# Fitting a minibinder to a Calothrix phage tail assembly protein

How does a small helical protein cover a surface where greasy side chains, charged groups and exposed backbone lie side by side? Each asks for different chemistry, and burying a polar group without a partner costs energy. That is the problem posed by our target, a phage tail assembly protein from an unclassified Calothrix. Every structure and binding outcome here is computed, not measured.

Here is the target: MLTTEFEFTLPRGLMDEERVIHRHGVMRLATAKDEIIVQKDRRTQDSPAYGTLVMFSQVILKLGNLSQITPEQLENLFSFDLSYLREFYDRINQQGNAQIPVICPSCNHKFRQELMLSGEL

And here is our 64-residue starting binder: GPSKEQIQRINSQAILAFILREFLREKYGPDFDEDEPLTFEELQQFYDYAKQNYPDIMEELENQ

Computed backbone of the complex, before any changes:
């Protein structure tokens, strides 16, 4: 079954102008059209970092009770939440797992390990 | 839709990736090498750091 929409929860939450915190949202998979829209946006050309906000405004279908999701609203994301969304976006669109390089202290063997909650996993 | 376990896994990875970068930046400075392998001791230090510095977020992850 093809899954195209993914629920997420911002670690801190986006504060709107009424100081309400919005944490729970839905992101859809990005399409070629989204890439074209981001590339054509003049703000992306002036600041490549703004392209990330334009992309998120396209693919975030819901965030709390916000009536609209715009790049301007996303400017207020906390740094933690922006990083979270970038990683979340990469995971769902690439379908890969976050992996980190590790070295065994006994044999110096290098390998990649999935980043997960607790080493018992 | 995606399974609850898949979403929980993606959520955990997204949060832990940020905290790991903050841990490495604090330990090795802003120009740390993301490709330098971590030892098992450093992984344990990372999890301790995460619990000490982001306790509410880590508790929420464990209970999701």

The binder's first helix makes most of the contacts, joined by a loop and two more helices. We compare each mutant with the working design, meaning the best binder so far.

## The outer contacts and the aromatic patch

We begin with G1S and E60K. Binder G1 grazes target T3, while E60, in helix 3, forms a salt bridge with target R23. With both mutations in place, binding is expected to fall sharply. S1 only brushes target M1 and T3, but K60 puts a positive charge beside R23. Repulsion is the likely culprit, though the two changes are not separated.

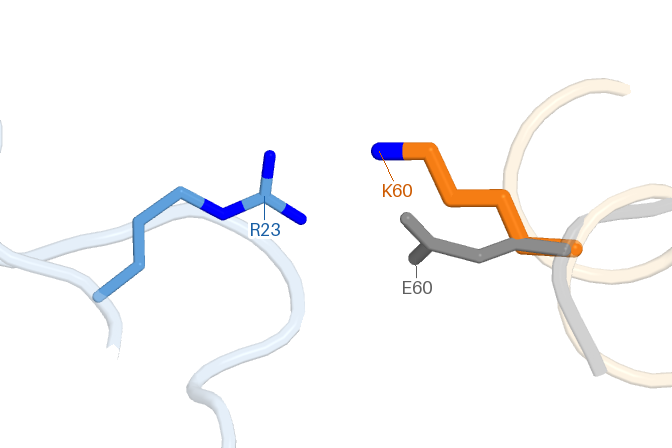
E60K beside target R23, with the old side chain gray, the new one orange and the target blue. Throughout, dashed lines are the polar contacts of just the one model drawn; the text goes by what most predictions agree on, which may be fewer bonds.

Now take N11F, F40V and Y54I. Binder N11 hydrogen-bonds to target Y84, F40 rests on target V102, C104, P105 and F111, and Y54 touches target F80. For this mutant, predicted association is strongly disfavored. No reliable bound structure emerges, so we can only suspect causes, such as phenylalanine's inability to replace that hydrogen bond.

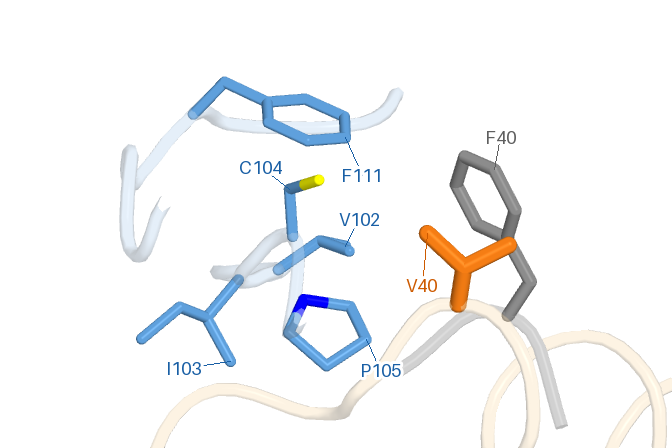
F40V with target V102, C104, P105 and F111.

N11T changes the same partner of target Y84, and comes with I57Q, at a helix 3 residue lying against target F80. The pair is expected to lower affinity. T11 meets target F88 instead of Y84, and Q57 hydrogen-bonds to the backbone of target T9. These new contacts probably fail to repay the ones surrendered.

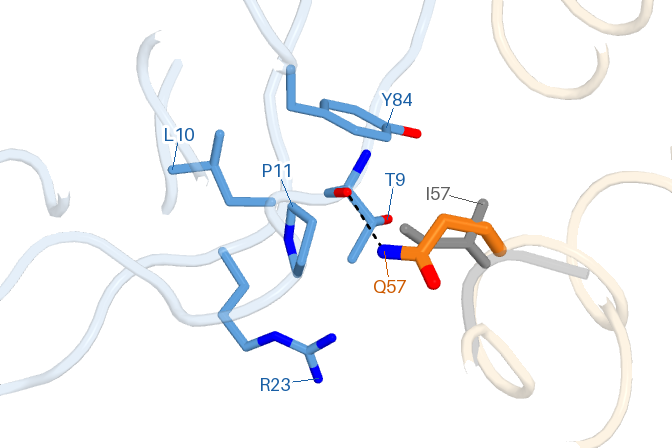
I57Q near target T9, P11 and Y84, with the old binder overlaid on the new pose.

Consider I15G with E36K. Binder I15 nestles among target P11, F80 and Y84, whereas loop residue E36 skims target P101. The predicted outcome is a large loss of binding. K36 remains peripheral, and G15 hardly reaches Y84. Glycine plausibly leaves a hydrophobic hollow empty and loosens the helix too.

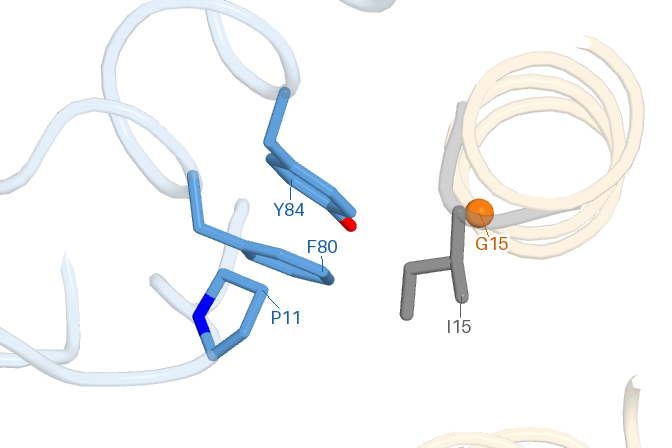
I15G among target P11, F80 and Y84.

## Helix 1 and the approach to helix 2

Q6E and A17M both lie in helix 1, where Q6 grazes target F6 and A17 touches target E87. For this binder, the pair is predicted to be binding-neutral. E6 has no lasting contact, while M17 extends to target A98 and L115. The extra packing may be worth little, or Q6E may offset it. We keep the starting design.

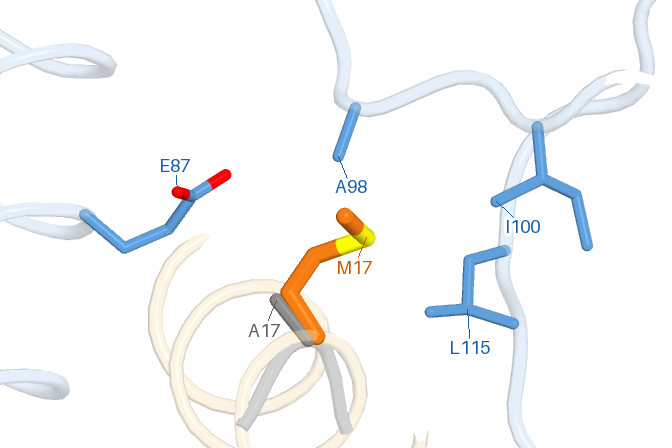
A17M with target E87, A98, I100 and L115.

Next come A17R, I19S and E62V, whose original residues touch target E87, F80 and L117, respectively. Once these are introduced, binding is expected to drop steeply. The complex cannot be modelled with confidence. Arginine might suit E87, but its charge could sit badly among the nearby nonpolar groups, and serine offers F80 little to pack against.

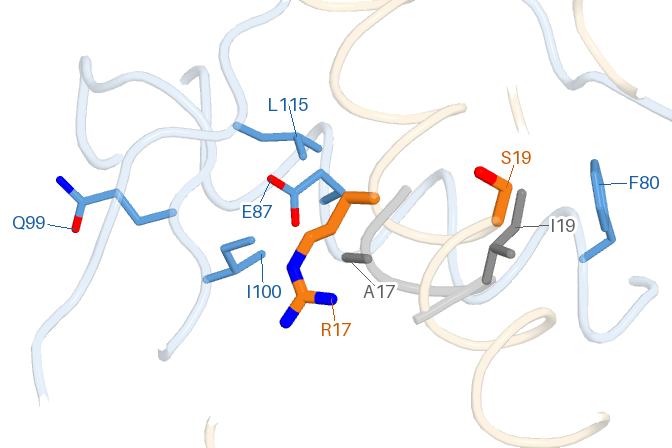
A17R and I19S with target F80, E87, I100 and L115.

What about G1Q, I15W and L16H? Binder G1 brushes target T3, I15 sits in the aromatic patch, and L16 lies along target L115, M116 and L117. Association is predicted to be heavily disfavored relative to the working design. Again there is no dependable structure. Tryptophan may be too bulky, and histidine too polar for that greasy stretch.

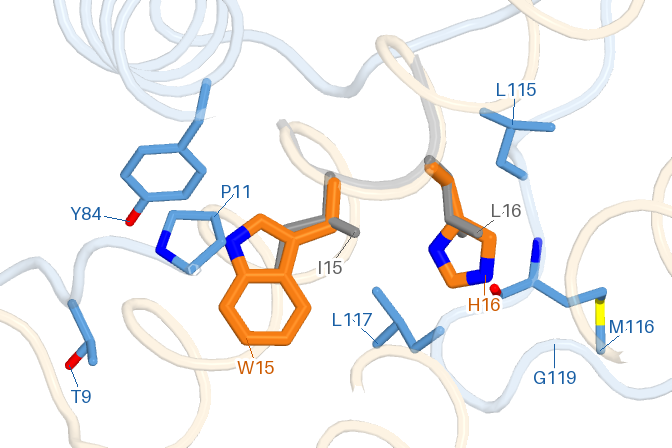
I15W and L16H with target P11, Y84, L115, M116 and L117.

F40L alone replaces the helix 2 ring that covers target V102, C104, P105 and F111. It is expected to leave affinity essentially intact. Of those partners, L40 keeps only V102, so the ring's broad contact seems to be worth less than it looks. The working design stays unchanged.

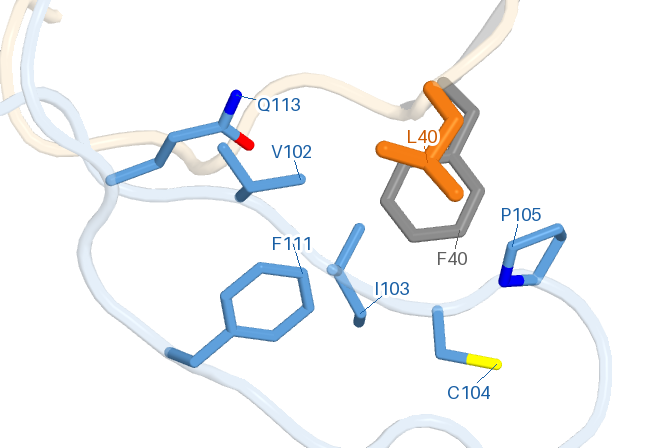
F40L with target V102, C104, P105 and F111.

Now we pair N11H with A17M, changing the binder's contacts with target Y84 and E87. The computed outcome is a gain in binding. H11 keeps the hydrogen bond to Y84 and adds packing against target T9, while M17 spans target E87, A98, I100 and L115.

Histidine offers a bond that phenylalanine cannot make and threonine does not make here, which may explain its appeal. Still, neither mutation is tested alone, and we carry both forward.

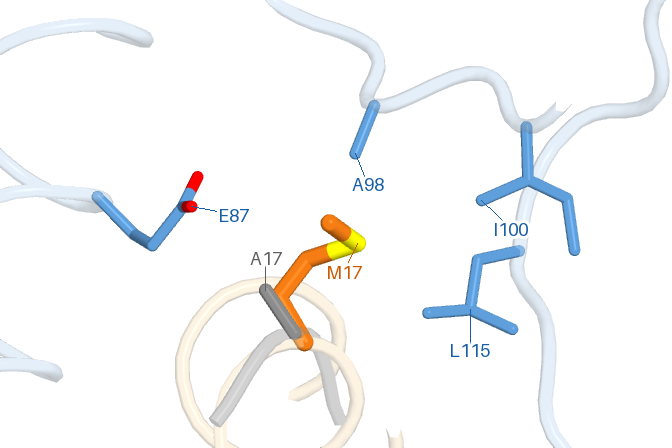
A17M beside target E87, A98, I100 and L115.

On that background come M17L, D35E and F40P. Binder M17 has the contacts we just saw, loop residue D35 skims target P101 and K110, and F40 covers the patch around target V102. For this binder, the trio is predicted to help binding. L17 retains target E87 and L115, P40 touches target P105, and E35 forms a salt bridge with target R112. Glutamate's extra carbon probably supplies the reach, although we cannot apportion the credit. All three join the working design.

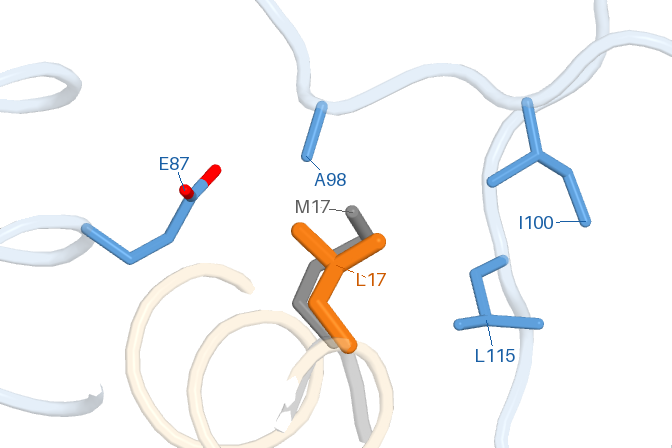
M17L with target E87, A98, I100 and L115.

## The packed face of helix 1

I10M changes a binder residue set against target F88 and R91. With this single mutation, binding is expected to decrease greatly. M10 touches the same two residues, so the contacts do not explain a loss this large. Perhaps isoleucine's rigid, branched shape fits in a way that flexible methionine cannot.

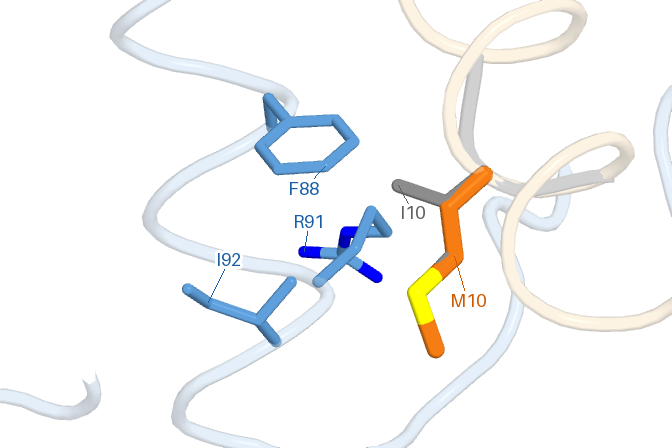
I10M with target F88, R91 and I92.

I10L revisits that spot, together with R9K and E35D, at residues that form salt bridges with target E114 and R112, respectively. For the binder carrying all three, modelled association is disfavored. K9 keeps its bridge and L10 adds target F6, but the shorter D35 loses R112. That lost reach, the altered branching at position 10, or both could be responsible.

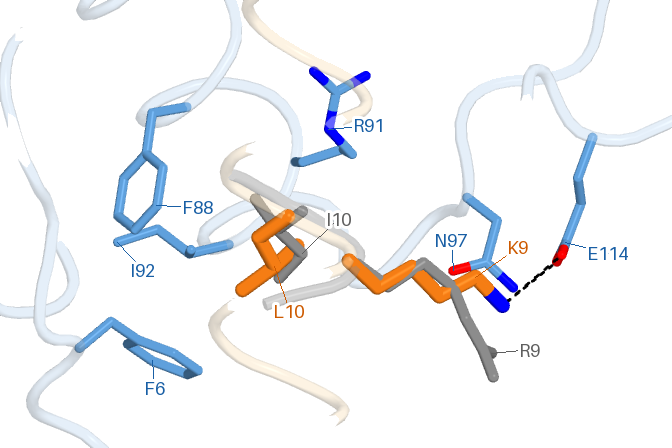
I10L and R9K with target F6, F88, R91 and E114.

Take A14G and L17I. Binder A14 tucks against target Y84 and E87, and L17 against target E87 and L115. Together they are expected to reduce affinity. I17 keeps its partners, but G14 scarcely meets its own, and binder Q13 loses a hydrogen bond to the backbone of target A98. Both replacements favor helices less than the originals, which may contribute.

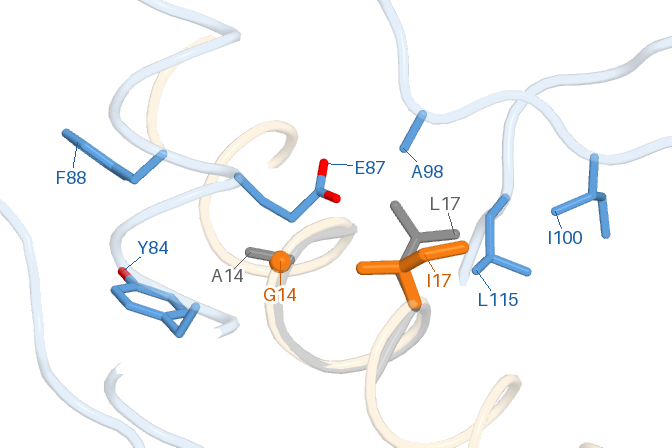
L17I and A14G with target Y84, E87, A98 and L115.

F18V changes the binder ring lying on target F80 and S83. The predicted outcome is stronger binding. Valine keeps both contacts, while binder I7 gains target E7, I10 gains target I92, and R21 forms a salt bridge with target E87. A smaller side chain may let the whole helix settle closer. V18 goes into the working design.

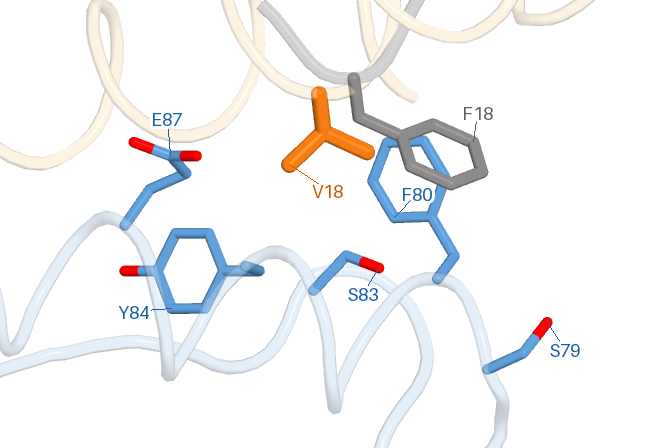
F18V with target F80, S83, Y84 and E87.

## Helix 3 and the target's tail

E62F replaces a binder glutamate that sits near another negative charge, target E120. In the prediction, this mutation is binding-neutral. F62 removes the like-charge pairing and lies against target L117 and L121, so the contacts leave the lack of benefit unexplained. This edge may simply contribute little, and E62 stays.

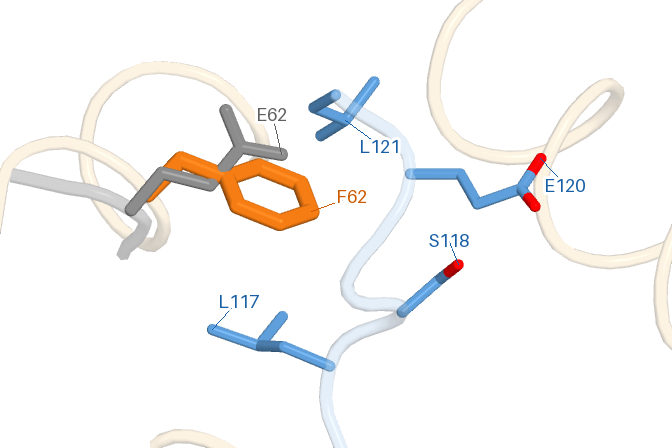
E62F with target L117, E120 and L121.

Next door, L61N alters a binder leucine resting on target L117. Once asparagine is there, binding is expected to decrease. N61 still touches L117, but binder Y47 loses its packing against target L117 and S118. A polar amide is probably a poor member of this hydrophobic cluster.

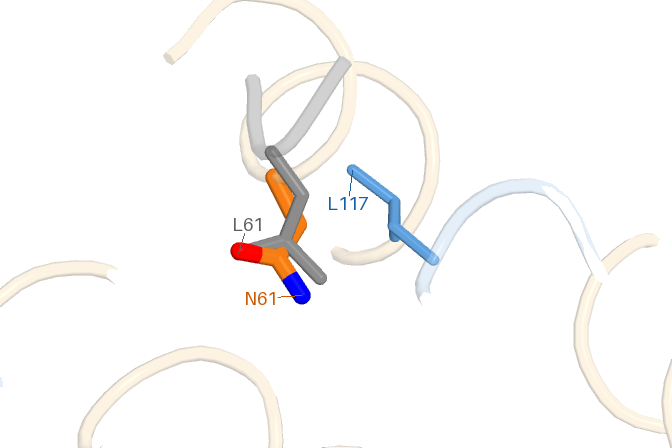
L61N beside target L117.

## Around target F80 and Y84

Consider I15L with E36Y. Binder I15 now touches target P11 and Y84, and E36 grazes target P101. Association of this mutant is predicted to be disfavored. Y36 stays marginal and L15 adds target F80, yet binder L20 loses target I100, I57 loses target P11, and E35 loses a backbone hydrogen bond to target K110. Leucine's different shape may shift how the binder sits.

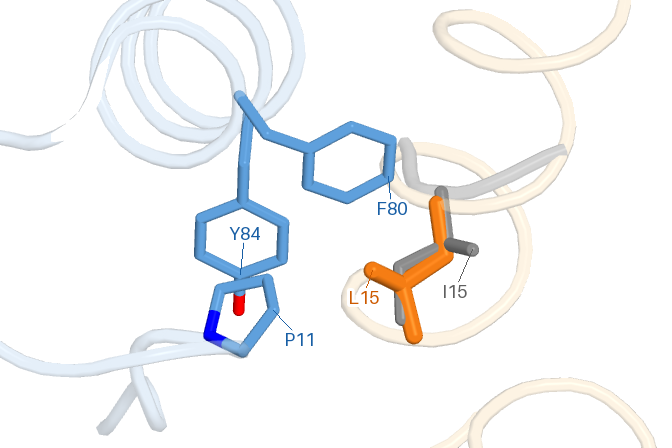
I15L among target P11, F80 and Y84.

R9Y and V18L change the binder's salt bridge to target E114 and its contact with target F80 and S83. The pair is expected to lower affinity. Y9 hydrogen-bonds to E114 and touches target N97, L18 adds target Y84, and binder Q13 loses its hydrogen bond to E114. Giving up the charge pair, or restoring bulk at position 18, could account for the decline.

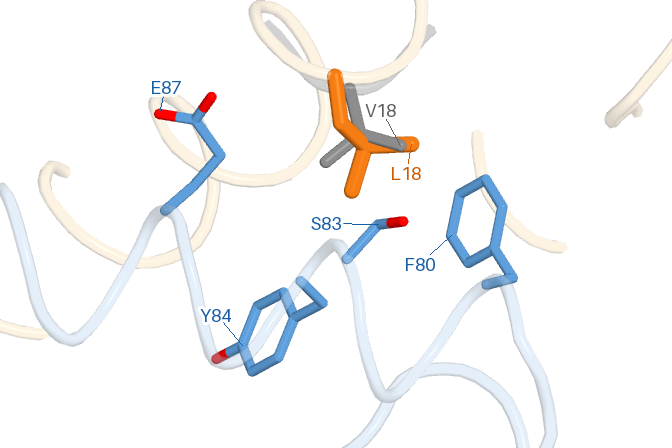
V18L with target F80, S83, Y84 and E87.

## The interface as a whole

The best design carries N11H, A17L, F18V, D35E and F40P. It is predicted to bind far better than the start, with a confidently modelled interface.

Its sequence is: GPSKEQIQRIHSQAILLVILREFLREKYGPDFDEEEPLTPEELQQFYDYAKQNYPDIMEELENQ

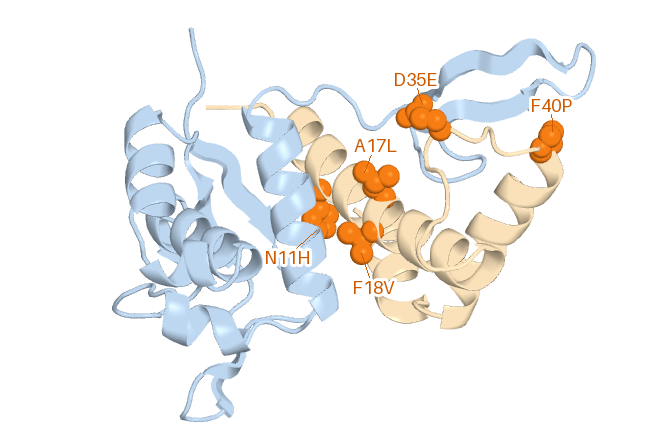
The final complex, with the target pale blue, the binder pale orange and side chains that differ from the start as orange spheres.

So what does this target want? The predictions favor a closely fitted hydrophobic face on binder helix 1: isoleucine at 10 and 15, alanine at 14, leucine at 16 and 17, and compact valine at 18. Single mutations support the choices at 10 and 18, while the others rest on combined changes.

Around that face, they favor matched polar partners: binder H11 with target Y84, and salt bridges from binder R9, R21, E35 and E60 to target E114, E87, R112 and R23, respectively. Binder L38 pairs its backbone with target P101 and I103, while Y47 and a nonpolar residue at 61 hold the target's tail around L117. Binder positions 40 and 62 are more forgiving.

The predictions argue against glycine in the contact helix, methionine at 10, polar replacements at hydrophobic contacts, and positive charge facing target R23. They also caution against adding bulk just to touch more of the target, since here the shape of a side chain appears to matter more than how many neighbors it has.